# Nanobody variants against a bacterial cupin

The target is a bacterial quercetin dioxygenase-like cupin family protein.

Target sequence: MTQPTIIRKHLLTATLGARQVTSVEIKEITFDSGQKAGLHLHPCPVTGYIVAGTAIMQIAGQEPLILKTGDAFYEPADTHIIEFSNYSAAEPMTFIAFYLLNGDQELIKML

Starting nanobody, numbered sequentially rather than by an antibody scheme: EVQLVESGGGLVQAGGSLRLSCVASGITVETAVLAWYRQPPGNERDWVATIIKGKTSEADSVKGRFTVSRDNAKNTLYLQMNSLEPEDTATYYCWDVMRAIWGQGTLVTVSS

Computed backbone of the complex, before any changes:
């Protein structure tokens, strides 16, 4: 009999170090065409996954990244994010964000 | 050439105050996106505060105790640190967010 094979595709490892995580908040977020999250910072680490569309993300000090449907991403705690926006002028972009919280941390600080 | 030079660090007792300075050249402090970071001994750099167009934002751990200000005529960014705690011991860095340029740092030691 042929045994089924589970495919485990690695997308991302986010190294958190010795950080304590007491809860994870999950949000599904949709950007319409032209919507942007400009300069911001997360007090907590954030991981995410692009469900539909295409995003552009730039962490301060790094090159911009194009995130396609099926890509995972990581926004480290206490790090300036210069840009996170819908890359398409024509289609919406949807992603899932996982906020890895310690206690009652804020999710985002808009700058 | 862009340079950021921090000063004002030193030894202070818990409960005390210090003001750090970051003198900039090659950029205009009034229009730049500037931040303070700190690196405790043996640890990663932590965000402290950011200023953009006169609006300031601070990390929760220092909110109410640390204040960012600037003197545009001297092209200098300041960090006023009050009610200092031993946990505030770190090397403090000035950071130009958009240009990804760090200063050299200034050491603050808070004794109990």
């Amino acid at each position: 009999m042929t045994q089924p094979t589970i495919i485990r595709k690695h997308l991302l490892t986010a190294t958190l170090g010795a950080r304590q995580v007491t809860s994870v908040e999950i949000k599904e977020i949709t950007f319409d065409s032209g919507q942007k999250a400009g300069l911001h910072l997360h007090p907590c680490p954030v991981t995410g996954y692009i469900v539909a569309g295409t995003a552009i993300m730039q962490i301060a000090g790094q090159e911009p990244l194009i995130l396609k449907t099926g890509d995972a991403f990581y926004e480290p705690a206490d790090t300036h994010i210069i840009e996170f926006s819908n890359y398409s002028a024509a289609e919406p972009m949807t992603f899932i964000a996982f906020y890895l919280l310690n206690g009652d941390q804020e999710l985002i600080k808009m700058l | 050439e862009v340079q950021l030079v921090e000063s004002g660090g030193g030894l202070v007792q818990a409960g005390g105050s210090l003001r750090l300075s970051c003198v900039a050249s090659g950029i205009t402090v009034e229009t730049a996106v500037l931040a303070w970071y700190r690196q405790p001994p043996g640890n990663e750099r932590d965000w402290v505060a950011t200023i953009i167009k006169g609006k300031t934002s601070e990390a929760d751990s220092v909110k109410g105790r640390f204040t960012v200000s600037r003197d545009n005529a001297k092209n200098t960014l300041y960090l006023q640190m009050n009610s200092l705690e031993p946990e505030d011991t770190a090397t403090y860095y000035c950071w130009d967010v958009m240009r990804a340029i760090w200063g050299q740092g200034t050491l603050v030691t808070v004794s109990s």

Nothing here was tested in an assay, and all structures and effects on binding are a model's predictions.

## 1. Position 57

Q: The starting nanobody is the first template, meaning the best design so far. What does arginine in place of its Ser57, in CDR2, do?

A: Predicted affinity is lower. Serine only grazes the target's Met110 and Leu111, and the arginine variant has no reliable pose. A long, positive side chain may sit poorly so near the target's Lys109.

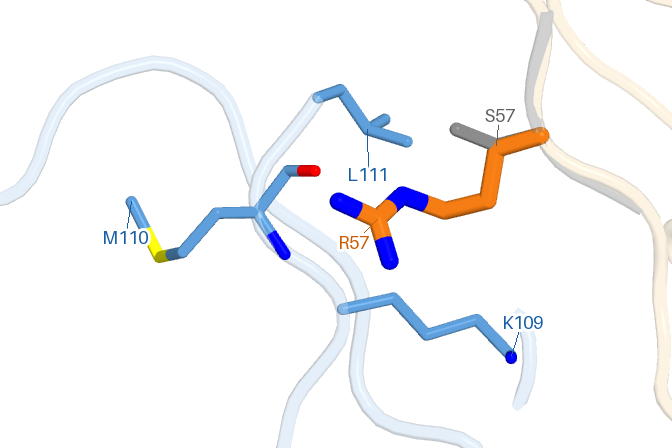
Arginine in place of Ser57, overlaid on the template's pose near Lys109, Met110 and Leu111, with the old side chain gray, the new one orange and target residues blue. Here and below, any dashes link polar atoms that lie close in one sampled model; only those that persist from model to model count as bonds in the text.

## 2. Position 33

Q: How does tyrosine in place of Val33, in CDR1, fare?

A: It is predicted to be deleterious. Valine lightly touches the target's Leu39, whereas with tyrosine the model cannot settle on a binding arrangement. The ring may be too bulky here.

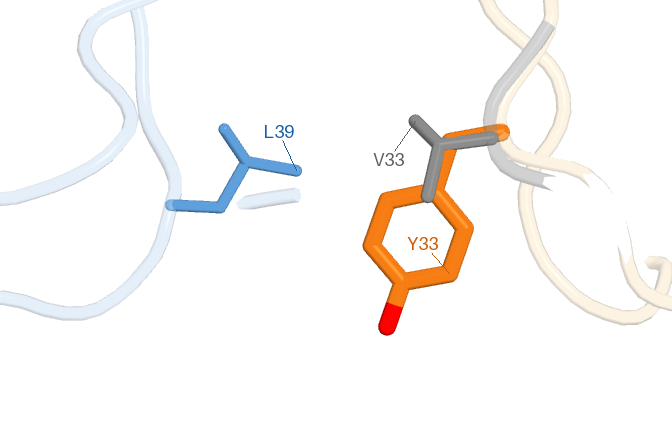
Tyrosine in place of Val33, beside the target's Leu39.

## 3. Position 100

Q: What follows from isoleucine in place of Ala100, in CDR3?

A: The result is a predicted loss. Alanine just reaches the target's Gly61, and the variant's placement is uncertain. A branched, greasy side chain may fit badly against this loop's backbone.

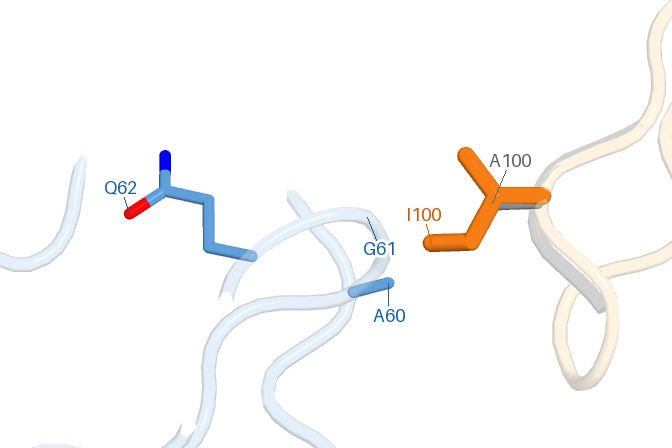
Isoleucine in place of Ala100, overlaid on the template's pose near the target's Ala60, Gly61 and Gln62.

## 4. Position 57

Q: What about valine in place of Ser57?

A: Predicted affinity is much higher, and this variant becomes the template. Where serine skimmed Met110 and Leu111, valine packs against the target's Lys109 and Leu111. Leucine and the carbon stem of lysine offer a nonpolar surface, which probably suits valine better than serine or arginine.

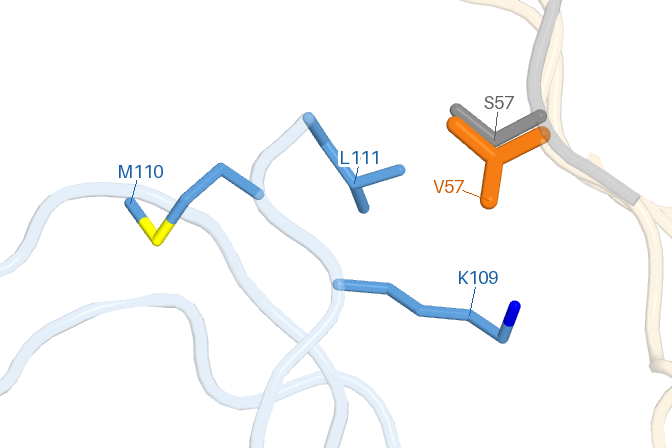
Valine in place of Ser57, with the target's Lys109, Met110 and Leu111.

## 5. Position 57

Q: Does leucine in place of Val57 change anything?

A: It is predicted to be neutral, so valine stays. Both rest against the target's Lys109 and Leu111, suggesting that nonpolar character matters more than exact shape.

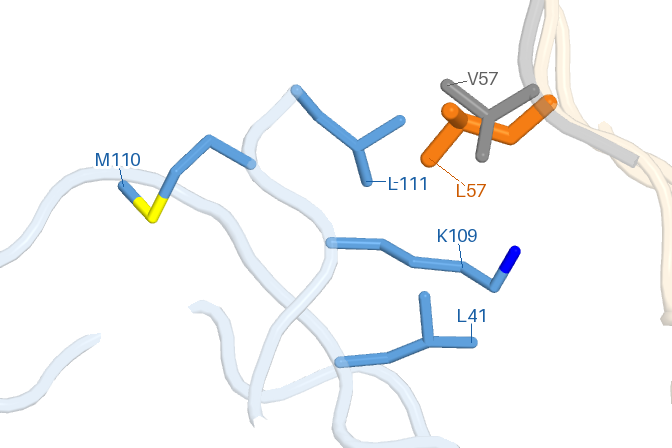
Leucine in place of Val57, with the target's Leu41, Lys109, Met110 and Leu111.

## 6. Position 50

Q: What is the effect of histidine in place of Thr50, in CDR2?

A: The variant is far less likely to bind, by the model. Threonine hydrogen-bonds to the target's His80 and lies against Leu111, while histidine yields no dependable pose. Its ring probably cannot reproduce that bond in the same space.

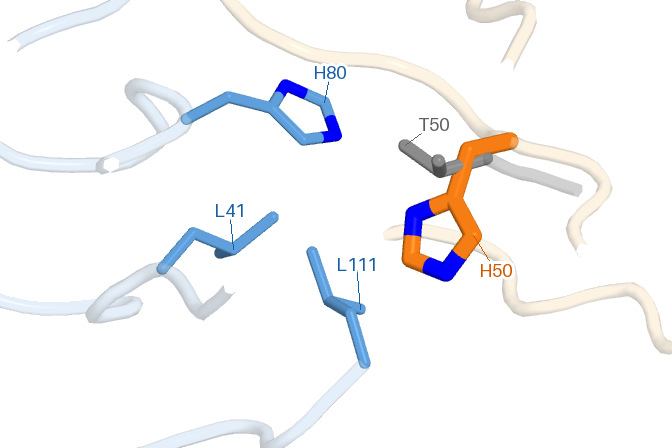
Histidine in place of Thr50, with the target's Leu41, His80 and Leu111.

## 7. Position 29

Q: How does isoleucine in place of Val29, in CDR1, compare?

A: Predicted affinity is about the same, and the template stands. Neither residue keeps steady contact with the target. Elsewhere, the nanobody's Trp95 gains packing against the target's Ala60 and His80, without apparent benefit.

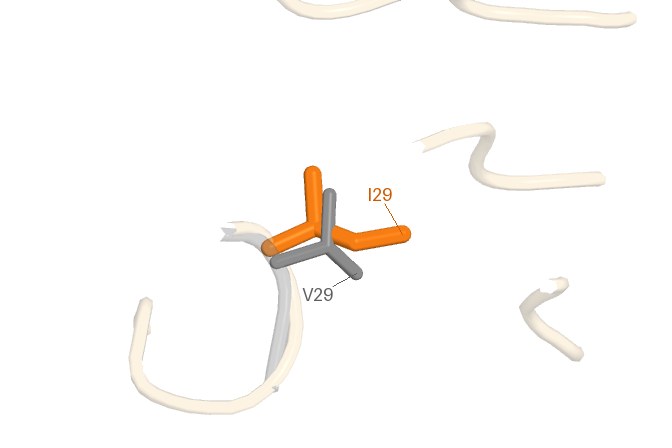
Isoleucine in place of Val29, with no target residue near enough to draw.

## 8. Position 35

Q: What happens with glutamine in place of Ala35, in CDR1?

A: There is a large predicted loss. Alanine sits at the edge of contact with the target's His80, and glutamine leaves the complex poorly defined. There may be room for little beyond a methyl group.

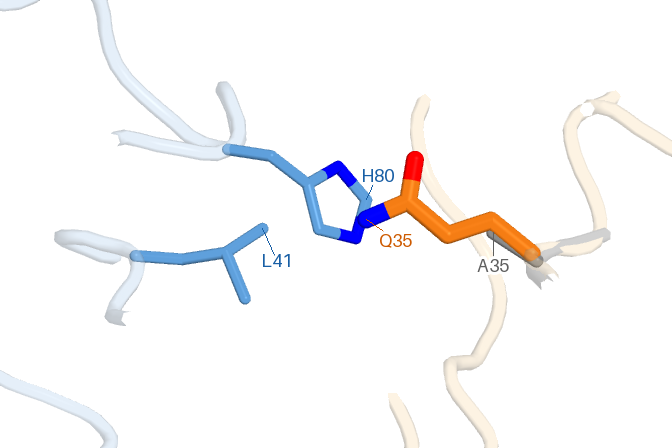
Glutamine in place of Ala35, overlaid on the template's pose near the target's Leu41 and His80.

## 9. Position 33

Q: With Val57 in the template, what does tyrosine in place of Val33 do?

A: Predicted affinity is lower again. This time valine and tyrosine both pack against the target's Leu39, so the contacts do not explain the loss, though bulk remains a plausible cause.

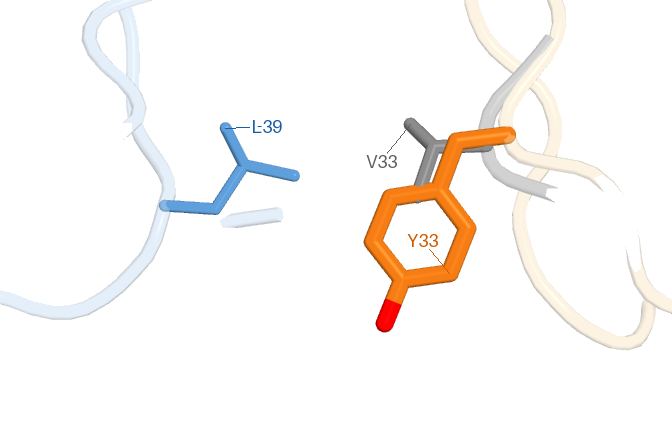
Tyrosine in place of Val33, next to the target's Leu39.

## 10. Position 35

Q: How does leucine in place of Ala35 fare?

A: It is predicted to be strongly deleterious. Alanine's slight contact with the target's His80 gives way to an uncertain pose. Since polar glutamine and nonpolar leucine fare alike, size is the likely problem.

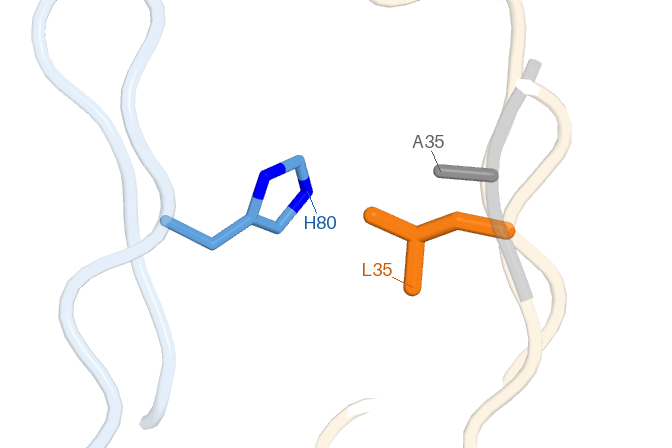
Leucine in place of Ala35, beside the target's His80.

## 11. Position 58

Q: What comes of tryptophan in place of Glu58, in CDR2?

A: It brings a predicted gain and is carried into the template. Glutamate hardly meets the target's Lys109, whereas Trp58 hydrogen-bonds to it through its own backbone. The ring has no recognizable target contact, so it may help indirectly by positioning the main chain.

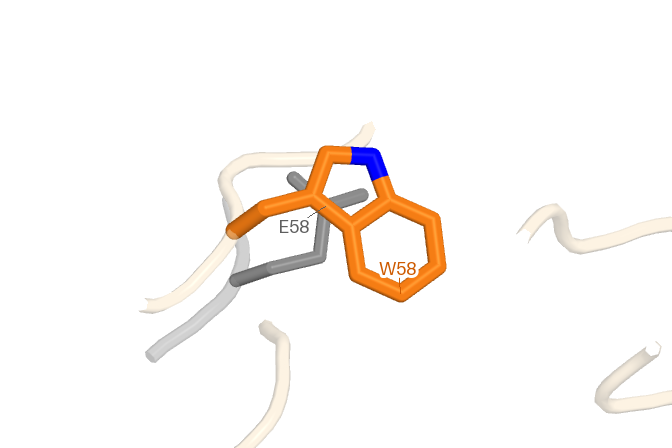
Tryptophan in place of Glu58, with no target residue near enough to draw.

## 12. Position 52

Q: What does tyrosine in place of Ile52, in CDR2, do?

A: The variant is more likely to bind, by the model, and becomes the template. Isoleucine only brushes the target's Leu39 and Leu111, while tyrosine packs against Leu111, plausibly covering more of this hydrophobic patch. The nanobody's Val33 also gains packing with Leu39, and its Thr50 with His80, although its Tyr37 loses a hydrogen bond to the backbone of the target's Asp78.

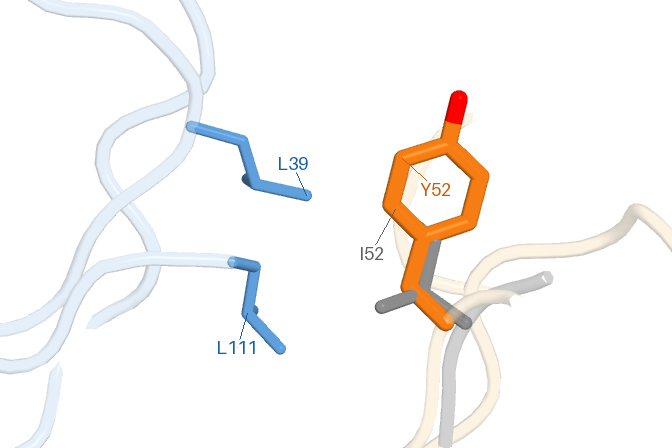
Tyrosine in place of Ile52, with the target's Leu39 and Leu111.

## 13. Position 29

Q: On this template, what is the effect of isoleucine in place of Val29?

A: Predicted affinity is essentially unchanged, and valine is kept. The position still makes no lasting target contact, so an extra carbon probably has little to act on.

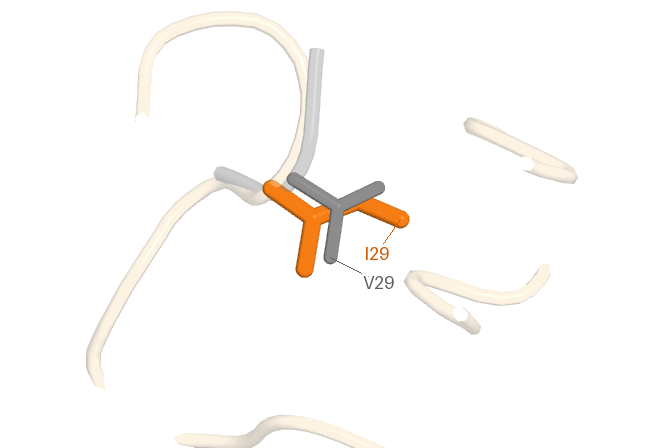
Isoleucine in place of Val29, with no target residue within drawing range.

## 14. Position 95

Q: What follows from glutamine in place of Trp95, in CDR3?

A: Predicted affinity is much lower. Tryptophan lies against the target's Ala60 and His80, but glutamine only skims His80. The nanobody's Thr50 also loses its packing with His80, and Tyr52 with Leu111, suggesting that the broad ring steadies the wider interface. New hydrogen bonds from the nanobody's Tyr37 and Trp47 to the target's Asp78 do not compensate, and the nanobody's Asp46 comes near that like charge.

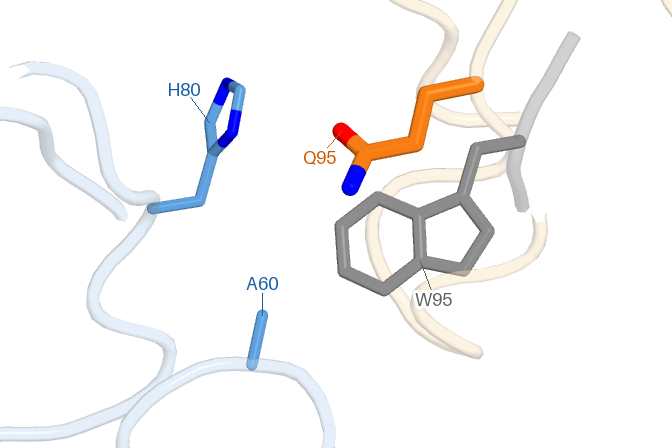
Glutamine in place of Trp95, with the target's Ala60 and His80.

## 15. Position 100

Q: How does asparagine in place of Ala100 compare?

A: It is predicted to be neutral, so alanine remains. Asparagine fits more closely against the target's Gly61, to no clear advantage. A polar group may suit this loop better than isoleucine, although the two are tested on different templates.

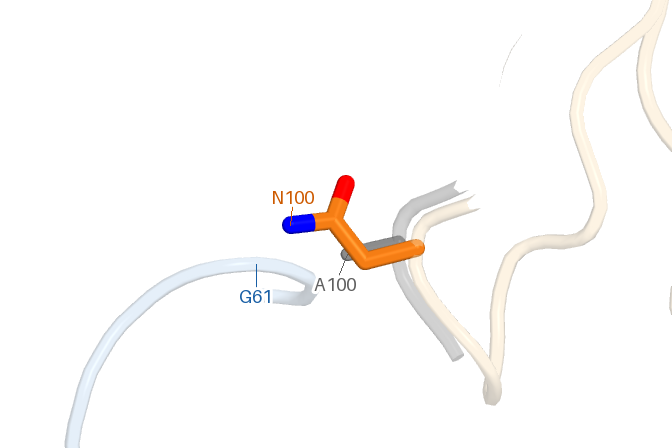
Asparagine in place of Ala100, beside the target's Gly61.

## 16. Position 50

Q: What happens with arginine in place of Thr50?

A: A large predicted loss follows. Threonine hydrogen-bonds to the target's His80 and packs against both it and Leu111, while the arginine variant cannot be placed reliably. The long, charged side chain probably overfills the site.

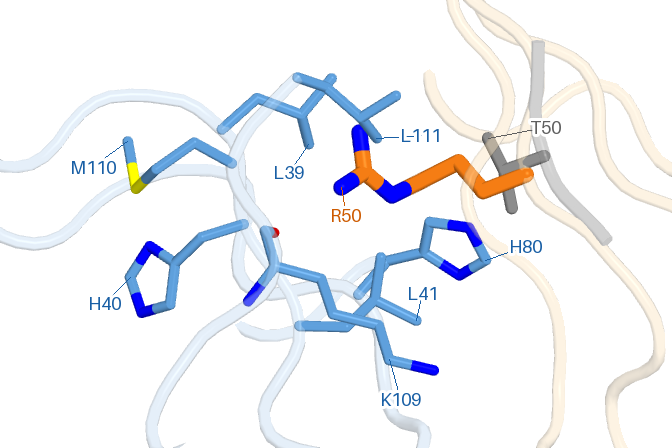
Arginine in place of Thr50, overlaid on the template's pose near the target's Leu39, Leu41, His80, Lys109 and Leu111.

## 17. Position 50

Q: And valine in place of Thr50?

A: By the model, this variant is far less likely to bind, and its pose is unresolved. Valine has nearly threonine's shape but no hydroxyl, which points to the hydrogen bond with the target's His80 as the missing piece.

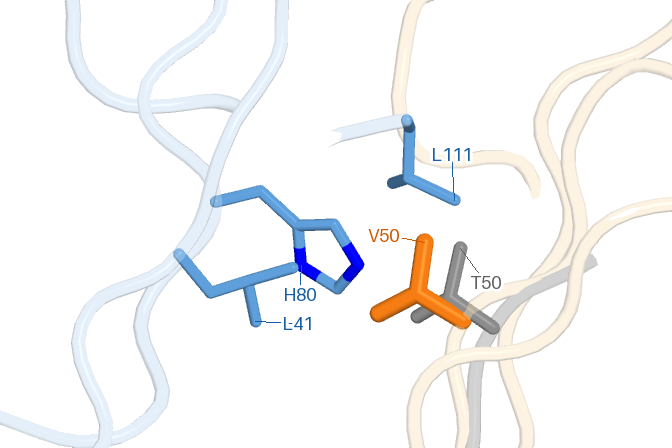
Valine in place of Thr50, overlaid on the template's pose near the target's Leu41, His80 and Leu111.

## 18. Position 50

Q: What does serine in place of Thr50 do?

A: Predicted affinity holds about level, and threonine stays. Serine preserves the hydrogen bond to the target's His80 and the packing against His80 and Leu111. Taken with histidine, arginine and valine, this suggests that the position needs a small side chain bearing a hydroxyl.

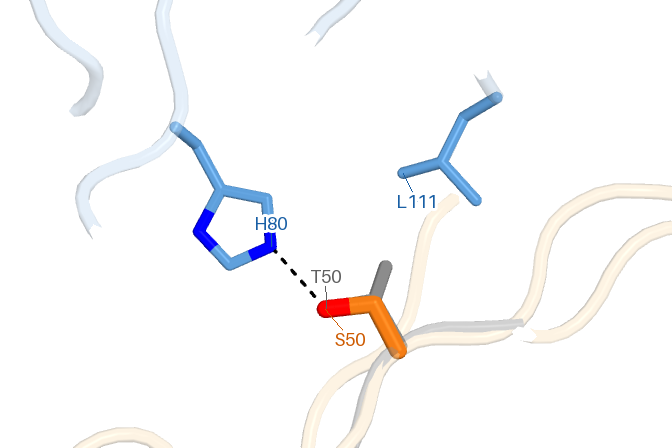
Serine in place of Thr50, with the target's His80 and Leu111.

## What the predictions favor

The best design is variant 12, which carries Tyr52, Val57 and Trp58. Its predicted affinity is much higher than the starting nanobody's, and its interface is modelled with confidence.

Final sequence: EVQLVESGGGLVQAGGSLRLSCVASGITVETAVLAWYRQPPGNERDWVATIYKGKTVWADSVKGRFTVSRDNAKNTLYLQMNSLEPEDTATYYCWDVMRAIWGQGTLVTVSS

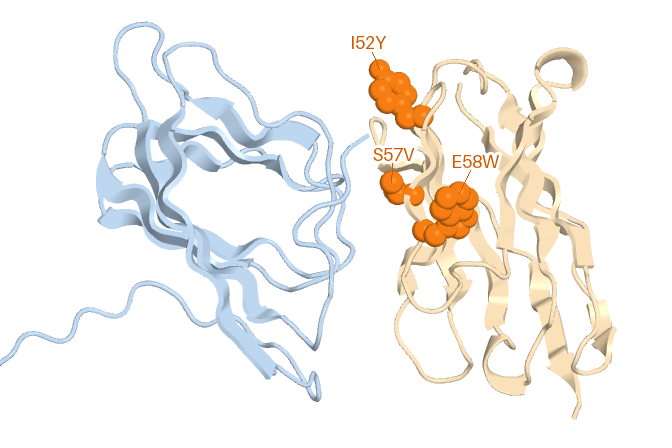
The final complex, with the target pale blue, the nanobody pale orange and the side chains that differ from the start as orange spheres.

Around the target's His80, the predictions favor threonine or serine at nanobody position 50, tryptophan at 95 and little bulk at 35. The nanobody's Tyr37 and Val97 also contact this histidine.

Along the target's Lys109 to Leu111, they favor valine or leucine at 57, tyrosine at 52 and tryptophan at 58. The nanobody's Asp60 forms a salt bridge with Lys109, and its Lys55 hydrogen-bonds to the backbone of Met110. Its Trp47 rests on Leu41, Asp78 and Lys109, and its Met98 on Ile82. These supporting residues are never varied, so their importance is untested.

The predictions disfavor arginine at 57, tyrosine at 33, isoleucine at 100 and, most strongly, enlarging Ala35, giving up the ring at 95 or losing the small hydroxyl side chain at 50.